# Fitting antibody loops to a DUF6917 domain

The site on this bacterial DUF6917 domain-containing protein mixes hydrophobic side chains with amides and acids. A binder must cover the greasy parts while giving polar groups either a partner or access to water. All structures and binding effects described here come from prediction rather than measurement.

Target sequence: MIQTVKRTVKRKVDGAFVALLFHKQQERGMRLIEFETRCVQAGEIHEIVTTTHHEAEKGDRIDRVGFLGFAEMKCGGVIGRGDAVMIQNQVIGHVLGFDDCHFPNHYNILISTQETMMADDLELEVEMLISFGAGN

Starting antibody Fv: VH: EVQLVQSGAEVKKPGSSVKVSCKASGGNFSDYDFSWVRQAPGQGLEWMGGIGLDVGATNYAQKFQGRVTITADESTSTAYMELSSLRSEDTAVYYCARHDVERASKEIWGQGTLVTVSS VL: NFMLTQPHSVSESPGKTVTISCTRSSGKLVPPLLYWYQQRPGSAPTTVIYRATLRTSGVPDRFSGSIDSSSNSASLTISGLKTEDEADYYCQSQSIKTQGVVFGGGTKLTVL

Modelled complex:
Amino acid sequence: MIQTVKRTVKRKVDGAFVALLFHKQQERGMRLIEFETRCVQAGEIHEIVTTTHHEAEKGDRIDRVGFLGFAEMKCGGVIGRGDAVMIQNQVIGHVLGFDDCHFPNHYNILISTQETMMADDLELEVEMLISFGAGN
Amino acid sequence: EVQLVQSGAEVKKPGSSVKVSCKASGGNFSDYDFSWVRQAPGQGLEWMGGIGLDVGATNYAQKFQGRVTITADESTSTAYMELSSLRSEDTAVYYCARHDVERASKEIWGQGTLVTVSS
Amino acid sequence: NFMLTQPHSVSESPGKTVTISCTRSSGKLVPPLLYWYQQRPGSAPTTVIYRATLRTSGVPDRFSGSIDSSSNSASLTISGLKTEDEADYYCQSQSIKTQGVVFGGGTKLTVL
């Protein structure tokens, strides 16, 4: 049997939490923007939001959310729908897309998860690492 | 198909050391994390530690810190666990397991290695 | 660190449903960090549920997992019990902060 070797299709984007959030909402009213990818530069700070929505498409309303906090990007790269999101080398969910309701201040990076989570749920601390890698 | 094949059973005296091997077949060896888990007769599973091969980092359960050493040899696709200062309560079956952090559904376990510590 | 507490044993008749609980002592039990293992006598464990609710390949639909946040506990539910389900079942979780792995004490399932 021949196994396919995993190919790296993009650089993993690394980040670190710089502020934490401790709340959840059931009717938040975010909306997925048209684009499934976002180019980022080192030093950008974006909000990390979990959601139980899974099959949403552009323009869909995203209501069930849990807020993890704000992460500073430690390198440049591309974050996209389907990326595996890891905290301390554990996959916590996958990128669903982006919401820009706070533009131009920052974007919300929406992560599809089985349960909404806030910072306490994952025992997050400031400077804890997060990464966005090609999803499988 | 990927398999983990462990070294054979060992009988050891108290105070000695044991080194159990776990050879992986198939796949890219350095893309995976390996864990070592033991099970004393009639008892439950107990995590001992692990190694992440892409960064070479090890992590040990506090109970075994200072007695366990987990290493890997990429050239032979083999992970190792060495437990020193053996005592009778270290009698157990020792398992290695390989997992892909990104694809947790692909966890594979070795067959186990019985280590008996007797005087 | 933390402990995972399971009942020592459970039993039920073929065709019925059984639920095995797993309660975490400190820190929150979250879906990404929760696994269930099946171990038949004389064999290595195999993963049956990962990330709290997802079945590994080959695991029948009658196996399901869930988390109850209010009690900080998880459940493995096996419906339509068959004699081949007789095994030991372990839950497992991990601390994100320390990355330490903890197994529950295990539950012996007997199908009578």

Numbering is sequential along each chain. Antibody residues are marked heavy or light, and unmarked residues belong to the target. Each round applies swaps to the running best, initially the starting design.

## Light-chain loops and heavy CDR-H3

Round 1 tries light R51->Y/I96->M. The arginine lies against V91 and makes a backbone hydrogen bond with Q114; the isoleucine contacts Q88, L122 and M128. The variant is predicted to bind about as tightly, so the running best stays. Tyrosine preserves the arginine's contacts, suggesting that the charge is dispensable. Methionine trades M128 for I87 and adds a backbone bond with E123.

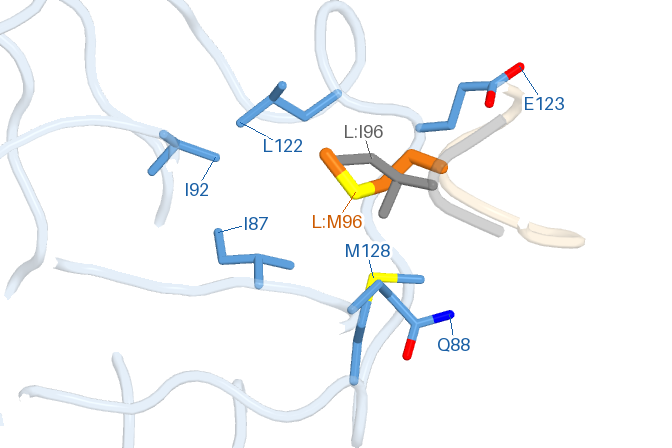
Light I96->M, old side chain gray and new orange, among blue target residues including I87, Q88, L122 and M128. Each close-up shows one of several predicted models, with close polar atoms joined by dashes; only those that persist from model to model count as bonds in the text.

Round 2 makes light G27->Y/P31->K. The glycine has no steady target contact, while the proline rests against Q114 and E115. Predicted binding is far weaker, with no reliable pose. Glycine and proline both shape backbones, so either swap may distort CDR-L1.

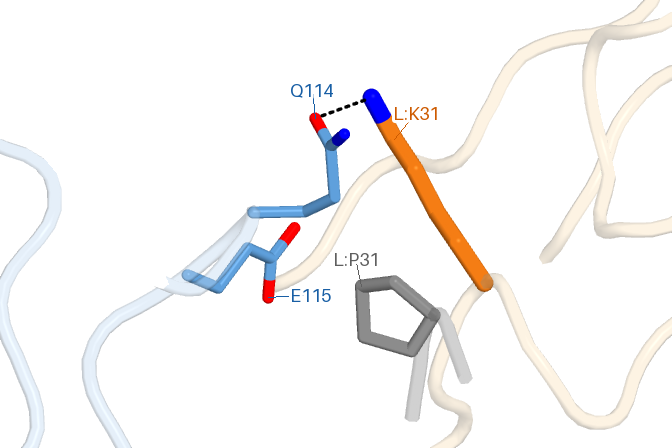
Light P31->K beside target Q114 and E115.

Round 3 combines heavy R103->K with light L29->I/Q99->R. The arginine contacts N136 near the positive K6, the leucine has no steady partner, and the glutamine grazes Q88. This design is predicted to bind much more weakly. Its placement is too uncertain for contacts to explain why.

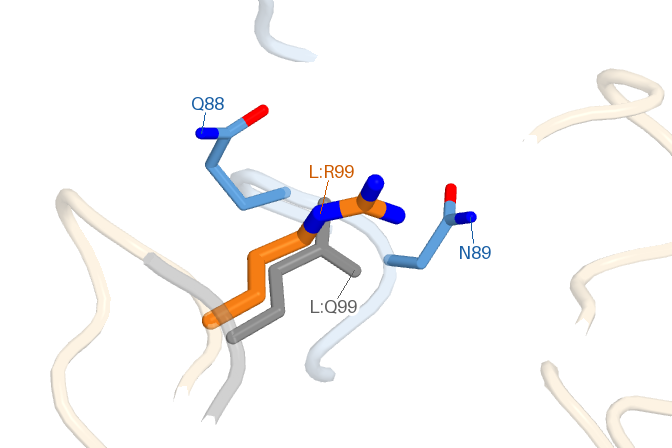
Light Q99->R near target Q88 and N89.

In round 4, light G27->A/S95->T changes the noncontacting glycine and a serine that brushes E123. Binding is predicted to weaken sharply, and no dependable pose emerges. Each swap adds just a methyl group, which hints at tight constraints within the loops.

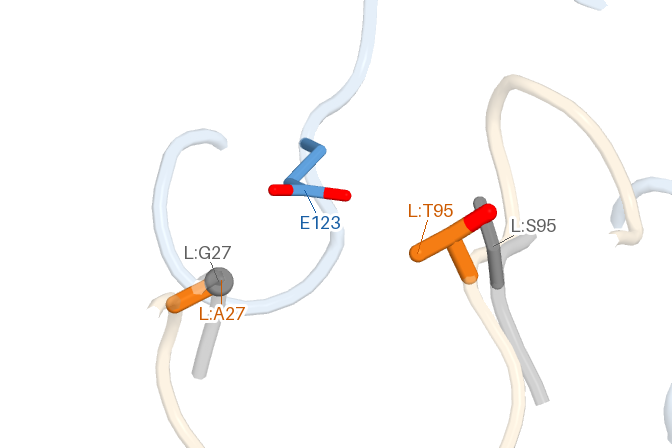
Light G27->A/S95->T with target E123.

Round 5 pairs heavy R103->K, at the N136 contact, with light I96->T, at the L122 and M128 patch. The pair is predicted to bind more weakly. The geometry is uncertain, but small, polar threonine may cover that patch poorly, and lysine may not replace arginine's broad, flat tip.

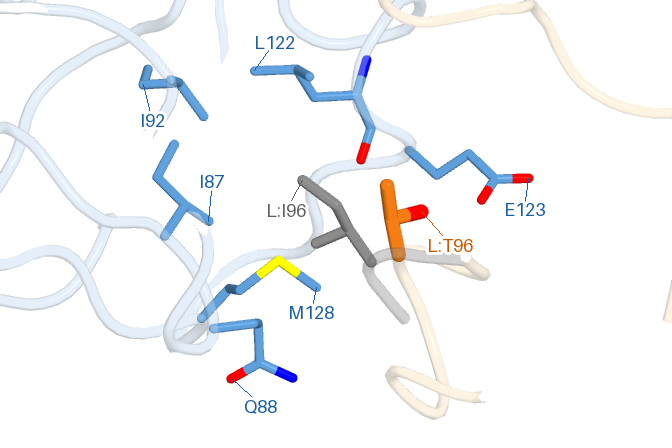
Light I96->T, laid onto the earlier design's pose, near target Q88, L122 and M128.

Round 6 tests light G27->Q/S95->N, where the only target contact is the serine's faint one with E123. Predicted binding weakens, and the pose is unresolved. Altered loop shape is again a plausible cause.

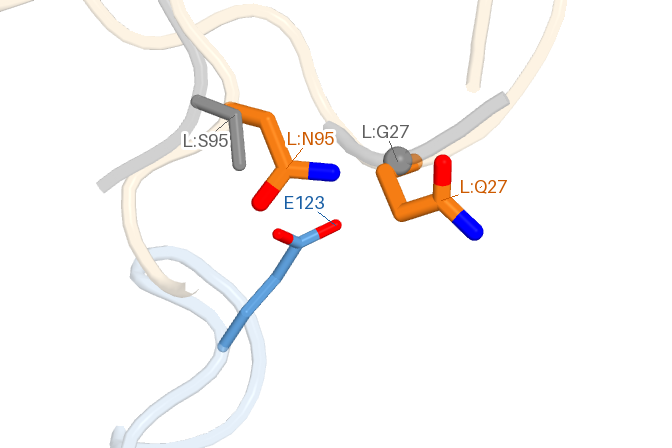
Light G27->Q/S95->N with target E123.

Round 7 introduces light G27->Y/V30->R, replacing the same glycine and a valine that sits against M117 and D121. The variant is predicted to bind more weakly. No trustworthy pose shows whether arginine reaches the nearby acids; losing compact packing or glycine's flexibility could outweigh any attraction.

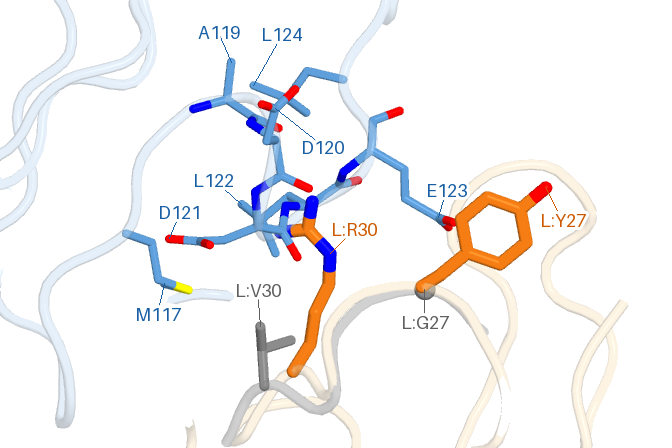
Light G27->Y/V30->R, overlaid on the earlier design's pose, near target M117, D120, D121 and E123.

Round 8 joins heavy R103->S with light I96->Y, replacing side chains that meet N136 and the L122 patch, respectively. Weaker binding is predicted, without a settled pose. Tyrosine may be too bulky for the patch, or serine too short to reach N136.

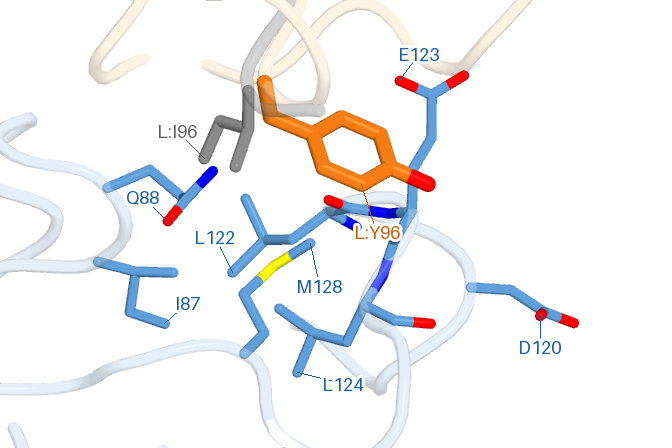
Light I96->Y, placed on the earlier design's pose, near target I87, Q88, L122 and M128.

Round 9 couples heavy E102->Q with light P31->K. The glutamate contacts M86 and hydrogen-bonds to N136, and the proline meets Q114 and E115. The result is predicted to bind more weakly, and its contacts cannot be assigned. Proline loss, shared with round 2, is a suspect, though neither round isolates it.

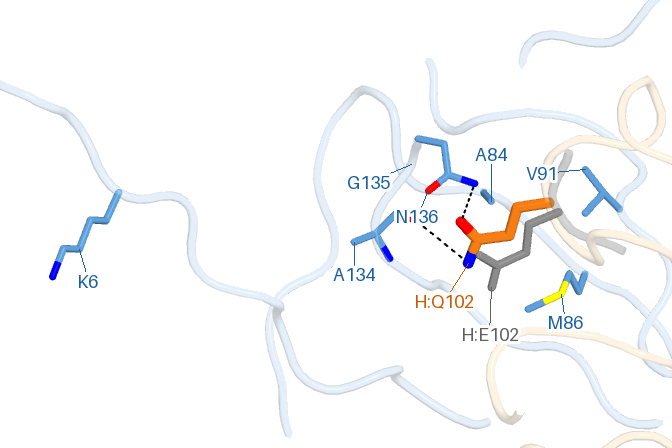
Heavy E102->Q near target K6, M86, V91 and N136.

## Around the target's Q88 to Q90 turn

Round 10 brings together heavy G52->E and light Q99->R. The glycine has no steady partner, and the glutamine only skims Q88. This design is predicted to bind more tightly and becomes the running best. The new glutamate lies against N89, while the arginine contacts and hydrogen-bonds to Q88. Heavy D33 also gains a hydrogen bond to N89, and light I96 a backbone bond with E123. Longer polar side chains seem to suit these amides, which can both donate and accept hydrogen bonds. Light R99 also appears in round 3, so that loss probably involves its companion swaps.

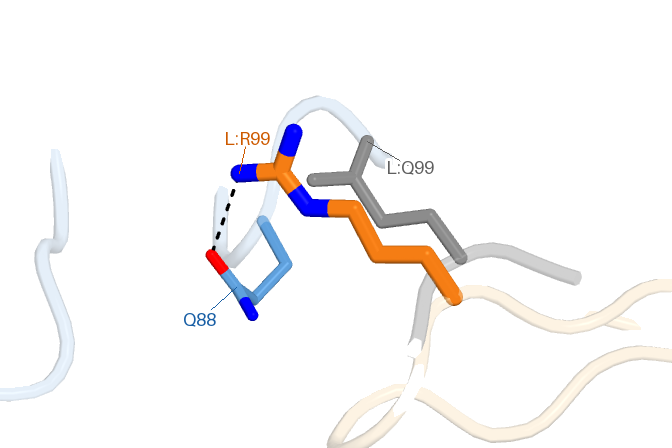
Light Q99->R beside target Q88.

Round 11 applies heavy D33->N and light Q94->T/I96->L. The aspartate hydrogen-bonds to N89 and the glutamine to Q90, while the isoleucine touches Q88, Q90, L122 and M128. Predicted binding tightens, and all three swaps carry forward. Leucine picks up I87 and keeps the Q88 backbone bond, but gives up M128 and the E123 bond. The other two positions retain only faint contacts, and light K97 loses its salt bridge with E125. Leucine may fit better, but the contacts do not readily explain the gain.

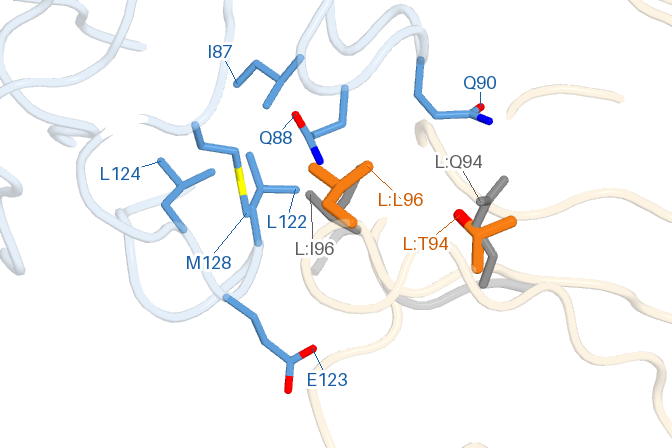
Light Q94->T/I96->L near target I87, Q88, Q90 and L122.

## Light CDR-L1 and the target's acids

Round 12 tries heavy N33->Q with light P31->N. The asparagine being replaced grazes N89, and the proline contacts Q114 and E115. The variant is predicted to bind more weakly and is set aside. Yet heavy Q33 bonds to the N89 backbone, light N31 keeps both neighbours, and light K97 regains its salt bridge. Lost proline rigidity could be a cost that contacts do not reveal.

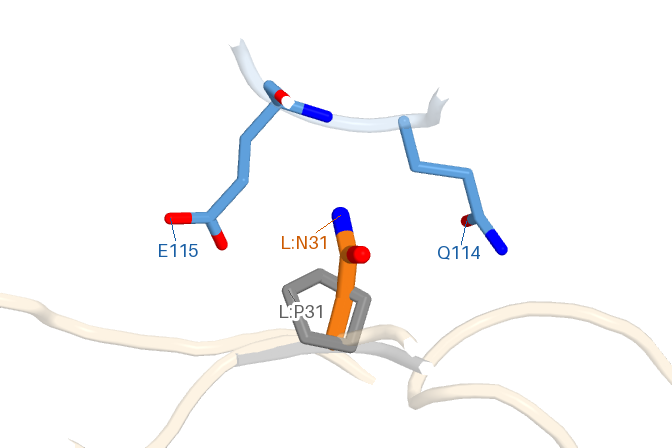
Light P31->N beside target Q114 and E115.

Round 13 makes light K28->H/K97->Y. The first lysine forms a salt bridge with D121 despite the nearby target K24, and the second lies against E125. Far weaker binding is predicted, with no reliable placement. Removing positive charge opposite these acids is a likely cause.

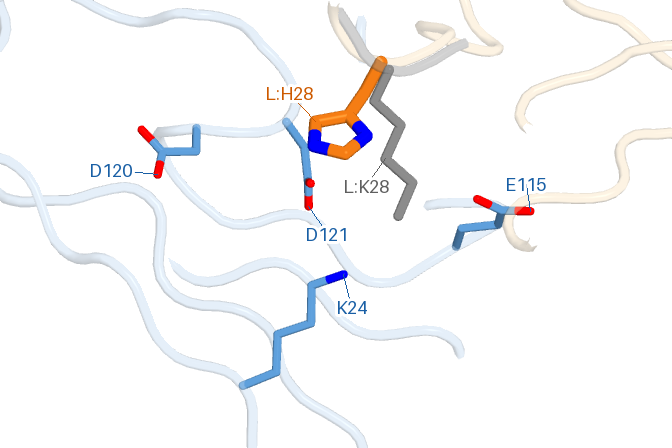
Light K28->H, superimposed on the earlier design's pose, with target K24, E115, D120 and D121.

## Heavy CDR-H2 and its neighbours

Round 14 tests heavy D54->N/E102->T. The aspartate has no steady contact, and the glutamate now only brushes M86, V91, A134 and N136. The pair is predicted to bind more tightly, giving a new running best. Heavy N54 hydrogen-bonds to N89, while heavy E52 loses a bond it has been making there. The threonine grazes V91 and N136, and light K97 gains contact with M128. Both the amide pairing and the removal of two negative charges may help at this acid-bearing site.

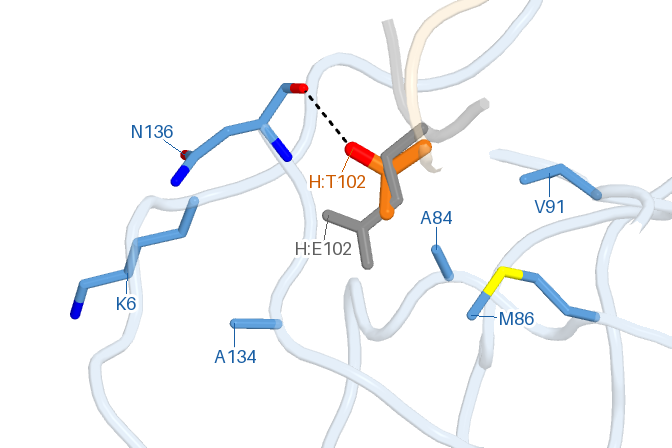
Heavy E102->T near target M86, V91, A134 and N136.

Round 15 combines heavy E52->N with light R99->T. The glutamate rests against N89, while the arginine by now only skims Q88 and N89. Predicted binding weakens, so neither swap is kept. Both replacements make only marginal contact, heavy N54 loses its bond to N89, and light K97 leaves M128. The longer side chains may help hold the turn in place.

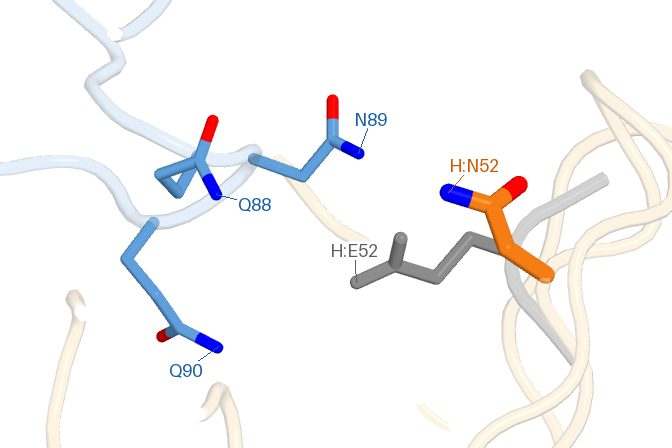
Heavy E52->N with target Q88, N89 and Q90.

## The whole interface

The overall best comes from round 14 and is predicted to bind far more tightly than the start. It carries heavy D33->N/G52->E/D54->N/E102->T and light Q94->T/I96->L/Q99->R.

Final sequence: VH: EVQLVQSGAEVKKPGSSVKVSCKASGGNFSDYNFSWVRQAPGQGLEWMGGIELNVGATNYAQKFQGRVTITADESTSTAYMELSSLRSEDTAVYYCARHDVTRASKEIWGQGTLVTVSS VL: NFMLTQPHSVSESPGKTVTISCTRSSGKLVPPLLYWYQQRPGSAPTTVIYRATLRTSGVPDRFSGSIDSSSNSASLTISGLKTEDEADYYCQSTSLKTRGVVFGGGTKLTVL

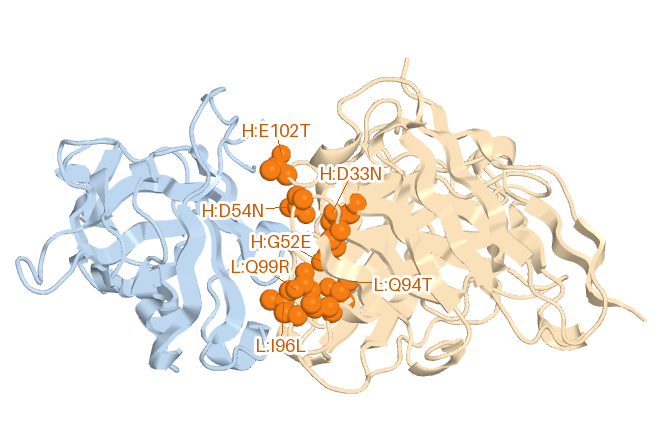
The final complex, target pale blue and binder pale orange, with side chains that differ from the start as orange spheres.

Because swaps always come in groups, preferences at single positions are inferences. The predictions favor polar partners around target Q88 and N89: long side chains at heavy 52 and light 99, and an amide at heavy 54. They favor an aliphatic residue such as light L96 against I87 and L122, compact light V30 and P32 against M117, and positive light K28 and K97 facing the acids.

Designs predicted to bind more weakly suggest what to avoid: replacing light G27, P31 or S95, giving up heavy R103 at N136, putting threonine or tyrosine at light 96, or removing both of those lysines.